Antibody design against a Chloroflexota 3-phenylpropionate/trans-cinnamate dioxygenase

A loop histidine, set between a cysteine and an isoleucine, marked this site on 3-phenylpropionate/trans-cinnamate dioxygenase from Chloroflexota. The binder was an antibody Fv. All structures and binding effects described here were computed, not measured.

Target sequence, possibly a single domain of the protein: MTDGFKVAEVGDVEPGQMIMVEVKSEQILLANVDGEIFAVNGVCTHAGCSLYGGGLEGNLVECPCHIAVFDVKTGAAISGPAMESIESYPVRIDGKDVIVTLE

Starting design: VH: EVQLLESGGGLVQPGGSLRLSCAVSGISVSKHATNWVRQAPGKGLEWIGIISLIGNTYYATWAKGRFTISRDNSKNTVYLQMNSLRAEDTAVYYCARADLESENDWHFGLWGQGTLVTVSS VL: DIQMTQSPSSVSASVGDRVTITCQSSPSVDIYPLSWYQQKPGKAPKLLIYEASTLQSGVPSRFSGSGSGTDFTLTISSLQPEDFATYYCGGAILLKPIWTFGGGTKVEIK

A model of the two together, with the target as the first chain:
């Protein structure tokens, strides 16, 4: 069981915003929802588009290619065309460090 | 059951404006995207645009600038604002969305009855 | 915007006939998702097939869809009296949230 990877600092993503980081060849989307940071795979399951260029409203991220919507807290697919969830990663805050656990 | 009801159609002069409503019952408008589609008499279906569940809008190129889609979550209603109307905008206007069996917002399984807009001098 | 070219624009057929309708993107770009709709006079369209080939719940098995990419087909294996209607394909450009309908195919009594 591995520790996580530092991917950002808490100030790198403001409430209501997202950033994309790359760790071990994975595209990780970090979203700040009301001061809490969540991490999901940044690739839409429908057409493989990057979720970074999409909109974030509350805990919902919209893919810019076909408006597929996912819950950033859980990775759940909310609205198609994507039917499969995106992977969600555990996040912990260590001081100012944002730490993400990969599998 | 989920139902869509368009309203606000009628006779309007060229250059005029009209706002159509799509009242949604049985489900929240914020749970799915809603589309506007029109059909001129004797003609085919023409997609106008979509408002996504998070409120982003996208339009057919011909509709940009004259037509605006919005929604009011508290009234569970989606709107189509039409400006600078022309005779060729005469059509039945439908709202459409995914039905309860589909999670894909591009599967238009649920349609309203339509509301007629006539643009005539 | 992409245009969906539907062929034929109309077909005159008898009950029991096999009817085939095609839909092609122009210019040639990949379309996904792709759906087929039936519309009778004075009524709203009805979804028949989604994802190119999957029947909507309650749609008879005489309807089938095929194709991918830029070219798609709707087939009615044995036309019934209730199938006289206008049929539309509709689809989105693969990487853009822009929908378009085909021009329609009117299936009429011979």
């Amino acid at each position: 069981m591995t520790d996580g990877f530092k991917v950002a600092e808490v100030g790198d993503v403001e409430p209501g915003q997202m950033i994309m980081v790359e760790v071990k060849s994975e595209q990780i989307l970090l979203a700040n929802v009301d001061g809490e940071i969540f991490a999901v795979n940044g690739v839409c399951t429908h057409a493989g588009c990057s979720l970074y260029g999409g909109g974030l409203e509350g805990n919902l991220v919209e893919c810019p290619c076909h408006i597929a919507v996912f819950d950033v807290k859980t990775g759940a697919a909310i609205s198609g065309p994507a039917m499969e969830s995106i992977e969600s990663y555990p996040v912990r805050i260590d001081g100012k460090d944002v730490i993400v656990t990969l599998e | 059951e989920v139902q869509l009801l368009e309203s606000g159609g009628g006779l309007v002069q060229p250059g005029g404006s009209l706002r159509l409503s799509c009242a949604v019952s049985g489900i929240s408008v914020s749970k799915h995207a809603t589309n506007w589609v029109r059909q001129a008499p004797g003609k085919g279906l023409e997609w106008i645009g979509i408002i996504s569940l998070i409120g982003n809008t996208y339009y057919a190129t011909w509709a940009k600038g004259r037509f605006t889609i919005s929604r009011d979550n508290s009234k569970n209603t989606v709107y189509l604002q039409m400006n600078s109307l022309r005779a060729e905008d005469t059509a039945v206007y439908y709202c459409a969305r995914a039905d309860l069996e589909s999670e894909n917002d591009w599967h238009f399984g649920l349609w309203g009855q339509g509301t007629l807009v006539t643009v005539s001098s | 915007d992409i245009q969906m070219t539907q062929s034929p624009s109309s077909v005159s057929a008898s009950v029991g006939d096999r009817v085939t309708i095609t839909c092609q993107s122009s210019p040639s770009v990949d379309i996904y998702p792709l759906s087929w709709y039936q519309q009778k006079p004075g009524k709203a369209p009805k979804l028949l097939i989604y994802e190119a080939s999957t029947l909507q719940s309650g749609v008879p098995s005489r309807f089938s869809g095929s194709g991918s990419g830029t070219d798609f087909t709707l087939t009615i294996s044995s036309l019934q009296p209730e199938d006289f209607a206008t049929y539309y394909c509709g689809g989105a450009i693969l990487l853009k949230p822009i929908w378009t309908f085909g021009g329609g195919t009117k299936v009429e009594i011979k």

H: and L: mark the binder's heavy and light chains, each numbered sequentially, and unprefixed residues belong to the target. Initially, CDR-L3 lay along C65 and that histidine, H66. CDR-H2 covered the strands bearing E62, I67 and V69, and CDR-H3 reached the loop from S79 to P81.

Introducing H:S52→D/L:L95→V/L:K96→F gave much looser predicted binding, and the starting design remained the running best. H:S52 had hydrogen-bonded to E62 and touched I67, while both light-chain residues had met C65. The variant had no reliable placement. Aspartate may have repelled E62, but that change was not isolated.

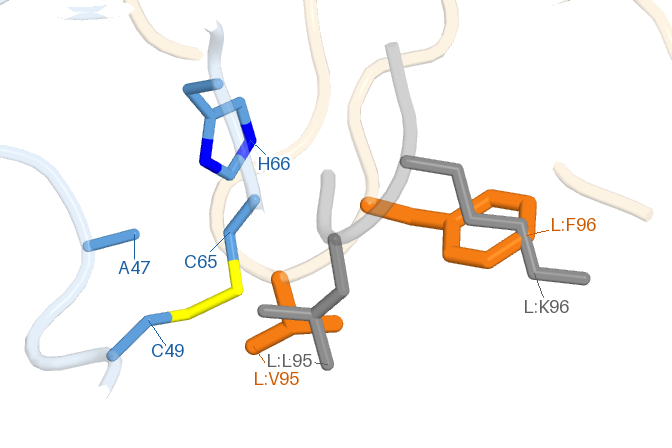
L:L95→V/L:K96→F near target C65 and H66, with old side chains gray, new ones orange and target residues blue. Here and below, any dashes link polar atoms that lie close in one sampled model; the description keeps to bonds found in a majority of the models.

With H:L53→I/L:I93→D, the complex was predicted to form more readily, and this became the running best. Isoleucine kept the leucine's nonpolar contact with V69. In CDR-L3, L:D93 only grazed C65 and H66, where L:I93 had hydrogen-bonded to H66 through its backbone, and L:L95 slipped off C65. These contacts did not explain the gain.

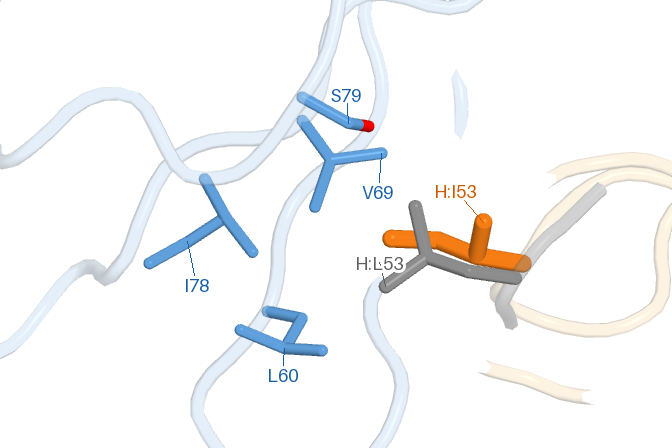
H:L53→I near target L60, V69, I78 and S79.

H:I54→G/L:P97→D was judged strongly unfavorable for predicted binding and was dropped. H:I54 had spread across G55, E57, L60, E62 and V69, and L:P97 had rested on I67. No dependable complex emerged. Stripping away a broad contact and putting charge beside a hydrophobic residue were both plausible causes.

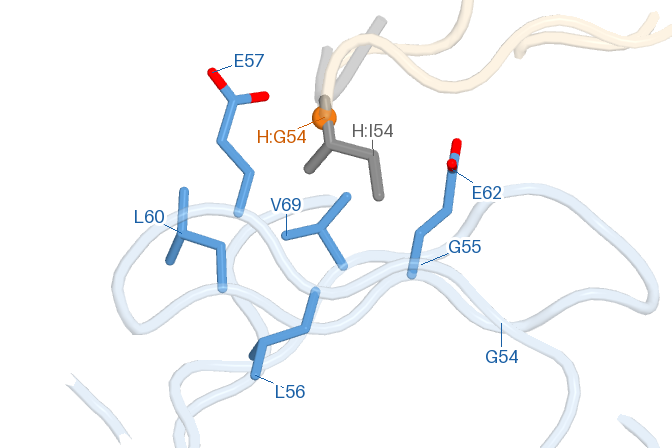
H:I54→G near target G55, E57, L60, E62 and V69.

After H:I50→N/L:D30→E/L:L95→I, the binder was expected to bind far more loosely, so the running best stood. H:I50 had brushed I67, L:D30 had lain against H66, and L:L95 had skimmed P64 and C65. The variant could not be placed with confidence, leaving the responsible change unclear.

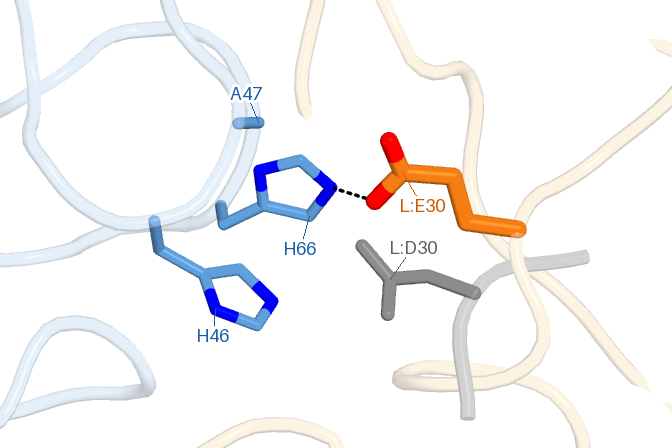
L:D30→E near target H46, A47 and H66.

H:I50→R/H:S52→D made for a much worse predicted binder and was discarded. The isoleucine had lightly touched I67, and the serine had contacted both I67 and E62. No trustworthy arrangement was found. Arginine may have crowded I67, and aspartate, present again in an unplaced variant, could not normally donate a hydrogen bond to E62 as serine could.

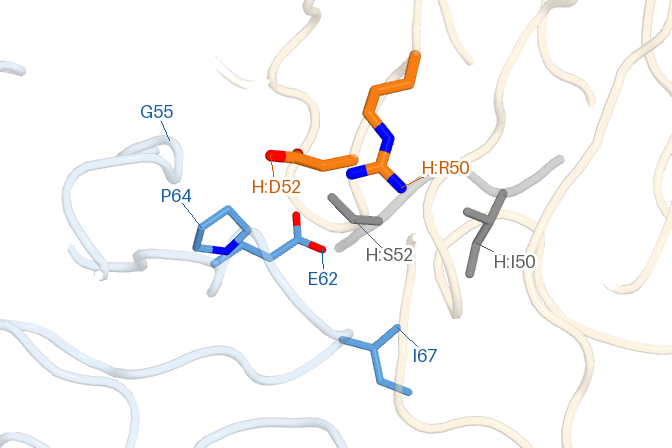
H:I50→R/H:S52→D near target E62, P64 and I67.

Introducing H:I54→Y/H:N56→D/H:D105→F loosened predicted binding sharply, and none was kept. H:I54 had covered the strands, H:N56 had hydrogen-bonded to E62, and H:D105 had touched I67 and hydrogen-bonded to S79. The variant's position was uncertain. Either aromatic ring may have been too bulky, or the new aspartate may have repelled E62.

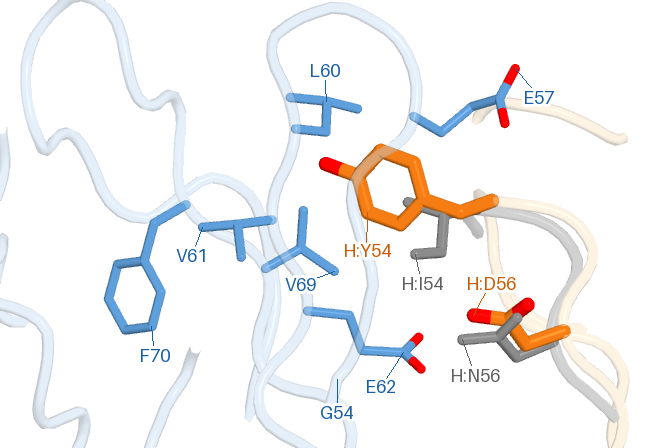
H:I54→Y/H:N56→D, overlaid on the earlier design's pose, near target E57, L60, E62 and V69.

With H:E103→P/H:N104→D/H:D105→P, the modelled complex formed more readily, giving a new running best. H:P103 kept the backbone hydrogen bond to G80 and the contact with M83, and H:D104 stayed against P81. H:P105 gave up the bond to S79 but lay against I67, G80 and P81. Elsewhere, H:I50 closed on I67, H:I53 on S79 and H:W106 on H66. The prolines may have stiffened CDR-H3 while suiting this largely nonpolar surface, though the credit belonged to the whole set.

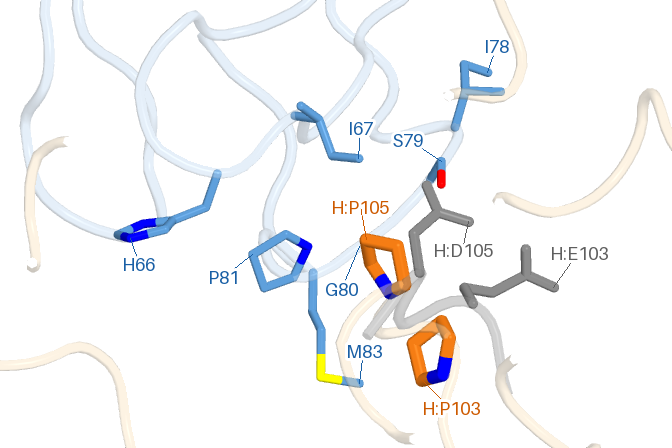
H:E103→P/H:D105→P near target I67, S79, G80, P81 and M83.

L:L95→G was judged unfavorable for predicted binding and was not retained. Leucine had leaned on C65, whereas glycine scarcely reached C65 or H66. H:W106 also lost H66, although H:P103 gained contact with G80. Removing the side chain probably uncovered the cysteine and made CDR-L3 more flexible.

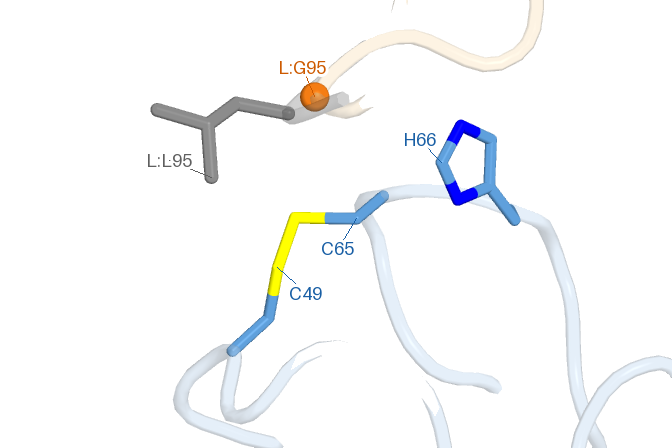
L:L95→G near target C49, C65 and H66.

After L:Y32→L, the binder was expected to bind tighter, and the change joined the running best. Both residues sat against H46 and H66, so the gain came without new partners. The smaller aliphatic side chain of this CDR-L1 residue may simply have fitted the histidines more comfortably.

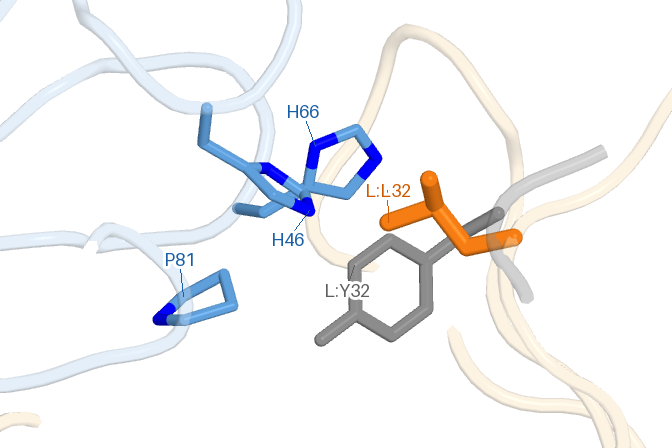
L:Y32→L near target H46, H66 and P81.

H:Y58→R/L:L32→Y made for a far worse predicted binder and was rejected. H:Y58 had hydrogen-bonded to E62 and covered I67, but arginine only skimmed these and C63 and P64, despite a charge complementary to E62. The restored L:Y32 met H46 and P81 and made a backbone hydrogen bond to H66. H:S52 lost I67, and CDR-H3's contacts with G80 and P81 shifted. The drop exceeded the earlier gain from leucine, suggesting that losing H:Y58 also cost something.

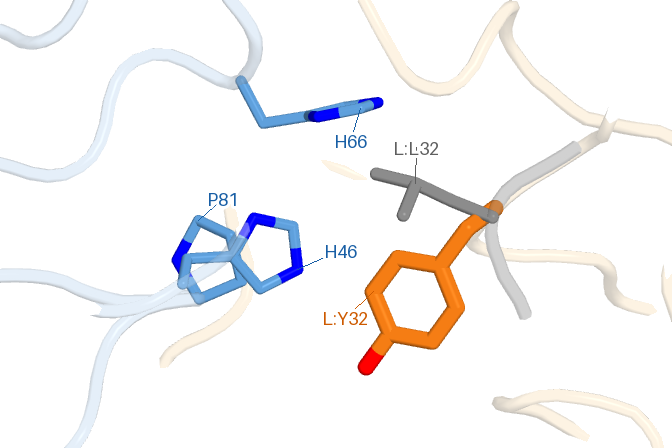
L:L32→Y near target H46, H66 and P81.

Introducing H:N56→S/L:K96→Q left predicted binding about steady, and the running best was unchanged. Serine hydrogen-bonded to E62 as asparagine had, and glutamine, like lysine, hardly touched C65 and H66. Position H:56 apparently accepted either small neutral donor, while the lysine's charge seemed to matter little.

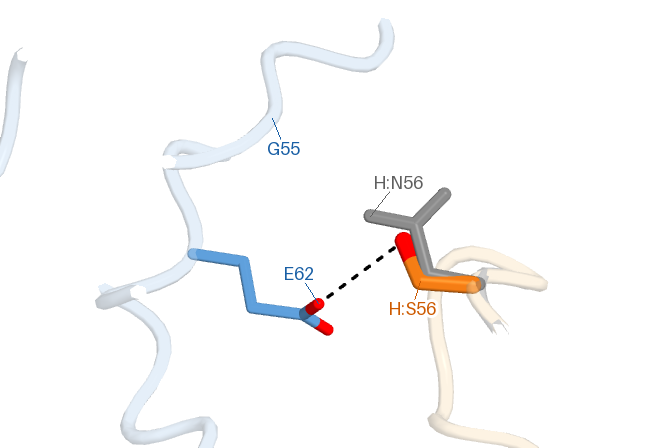
H:N56→S near target G55 and E62.

With H:I50→Y/L:D93→H, the complex was predicted to form far less readily, and the pair was set aside. H:I50 had sat against I67, and in the running best the backbone of L:D93 hydrogen-bonded to H66. The variant yielded no reliable structure of the complex. Tyrosine may have been too large beside I67, but the histidine could also have contributed.

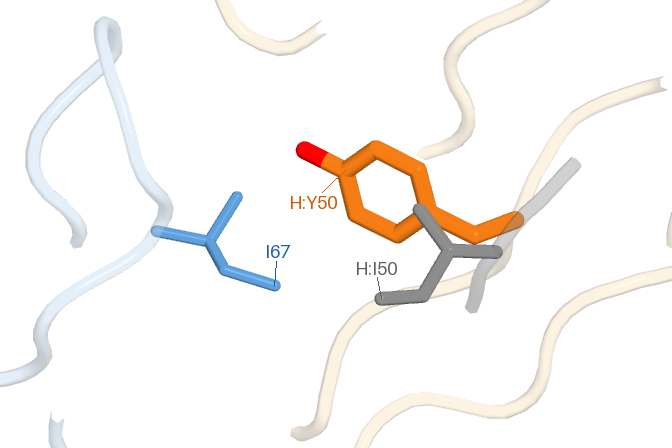
H:I50→Y near target I67.

H:A33→P/L:L95→I was judged favorable for predicted binding and became the running best. In CDR-H1, proline settled against I67, which alanine had only brushed. L:I95 pressed on C65, where leucine's contact had by then become marginal. Closer nonpolar packing apparently outweighed H:D104 leaving P81 and H:W106 losing both I67 and its hydrogen bond to the H66 backbone. Neither change was isolated, but L:L95→I had also appeared in an unplaced variant, so its company evidently mattered.

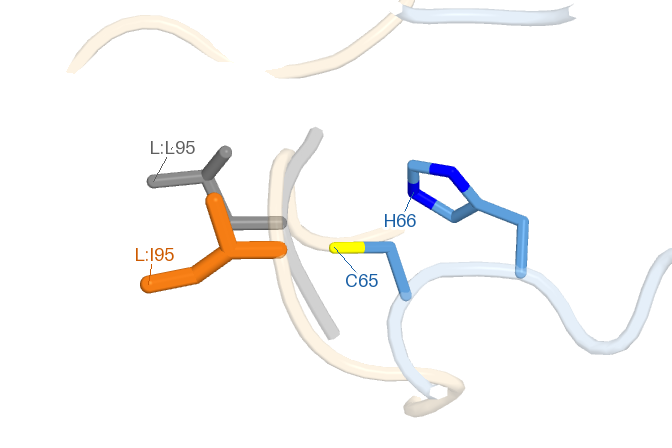
L:L95→I near target C65 and H66.

After H:P105→H/L:L94→V, the binder was expected to bind much more loosely, and both were dropped. Histidine touched G80 and hydrogen-bonded to its backbone, but lost proline's contacts with I67 and P81. L:V94 preserved the backbone bond to H66. H:P103 and H:W106 regained hydrogen bonds and H:I54 reached G55, yet these apparently did not compensate. The lost proline packing was the likelier cause, though valine was not cleared.

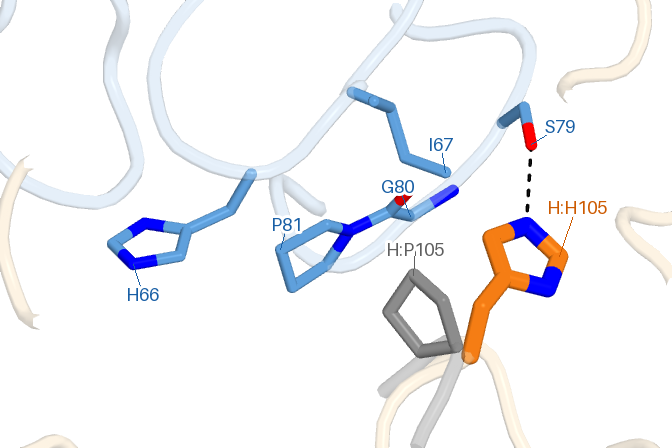
H:P105→H near target I67, G80 and P81.

H:P103→K made for a worse predicted binder and was not kept. Proline had rested on P81 and M83, whereas lysine met only G80, and H:P105 lost its own contact with G80. A flexible, charged side chain probably held CDR-H3 less neatly against this loop.

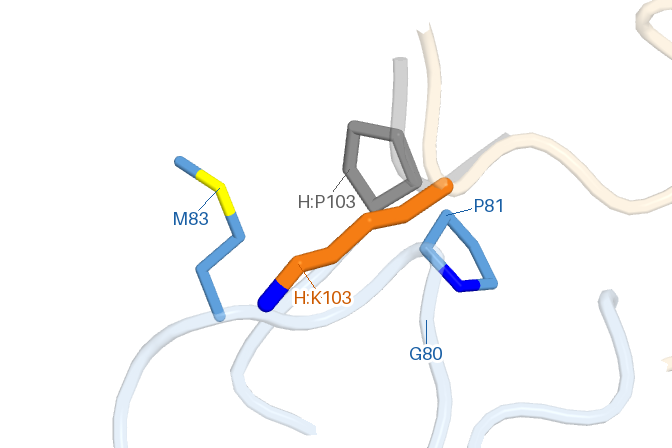
H:P103→K near target G80, P81 and M83.

Introducing H:I53→N gave much looser predicted binding, so isoleucine stayed. Asparagine kept the contact with S79 and added a hydrogen bond there, but abandoned V69. H:N56 moved against E62, while H:P105 lost G80. This lone change suggested that covering V69 was worth more than a polar bond to S79.

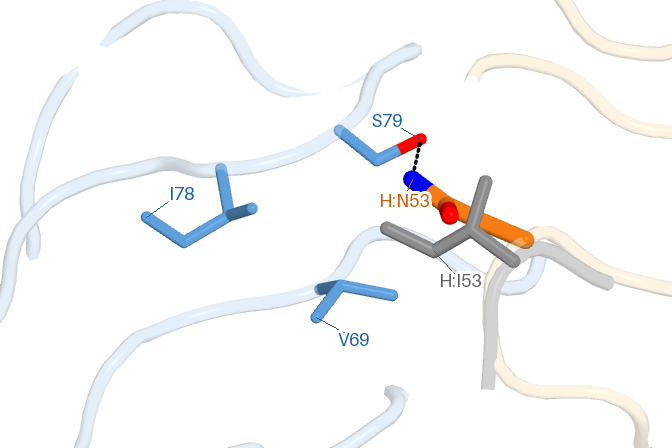
H:I53→N near target V69, I78 and S79.

With H:I53→Y, the modelled complex formed about as readily, and the running best stood. Tyrosine retained V69 and S79 and extended to L60 and I78. H:W106 regained I67, while H:P105 lost G80. There was evidently room for a ring that still covered V69, but the extra reach brought no clear benefit.

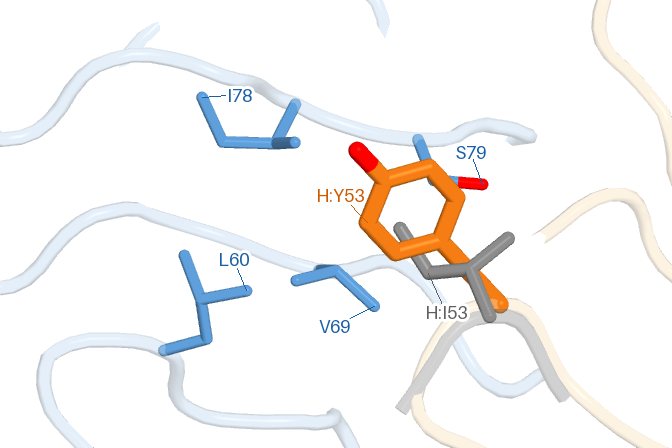
H:I53→Y near target L60, V69, I78 and S79.

H:Y58→H/H:P105→V was judged unfavorable for predicted binding and was not adopted. Histidine kept the hydrogen bond to E62 but lost I67, and valine kept I67 and G80 but lost P81. H:N56 closed on E62, and H:W106 recovered I67 and its bond to the H66 backbone. Each replacement did only part of its predecessor's job, and either could have caused the decline.

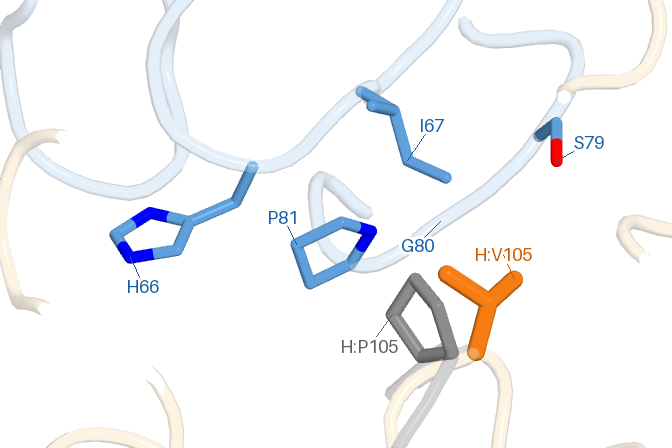
H:P105→V near target I67, G80 and P81.

The best design overall carried H:A33→P/H:L53→I/H:E103→P/H:N104→D/H:D105→P and L:Y32→L/L:I93→D/L:L95→I. It was predicted to bind far better than the start, with a confidently modelled interface.

Final design: VH: EVQLLESGGGLVQPGGSLRLSCAVSGISVSKHPTNWVRQAPGKGLEWIGIISIIGNTYYATWAKGRFTISRDNSKNTVYLQMNSLRAEDTAVYYCARADLESPDPWHFGLWGQGTLVTVSS VL: DIQMTQSPSSVSASVGDRVTITCQSSPSVDILPLSWYQQKPGKAPKLLIYEASTLQSGVPSRFSGSGSGTDFTLTISSLQPEDFATYYCGGADLIKPIWTFGGGTKVEIK

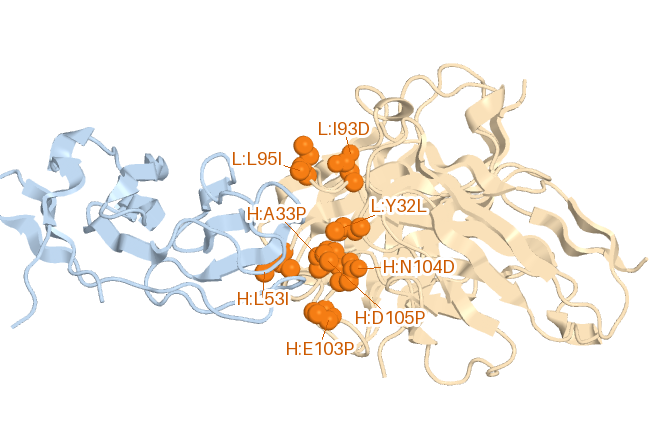
The whole final complex, with the target pale blue, the binder pale orange and side chains differing from the start as orange spheres.

The predictions favored compact nonpolar packing around I67, supplied by H:P33, H:I50, H:P105 and L:P97. Beside it, they favored neutral hydrogen-bond donors to E62: serine at H:52, asparagine or serine at H:56, and tyrosine at H:58, whose ring also covered I67. The strands suited isoleucine at H:54 and a side chain covering V69 at H:53, either isoleucine or tyrosine. Prolines at H:103 and H:105 suited the surface from G80 to M83. Around the histidines and C65, the preferred arrangement was leucine at L:32, an aliphatic side chain at L:95, H:W106 against H66, and backbone hydrogen bonds from L:93 and L:94 to H66.

The clearest changes to avoid, each tested alone, were asparagine at H:53, lysine at H:103 and glycine at L:95. Aspartate facing E62 and replacements of H:I50, H:I54, H:Y58 or H:P105 also fared poorly, though only in combinations. Throughout, the predictions tended to favor close nonpolar fit over added hydrogen bonds.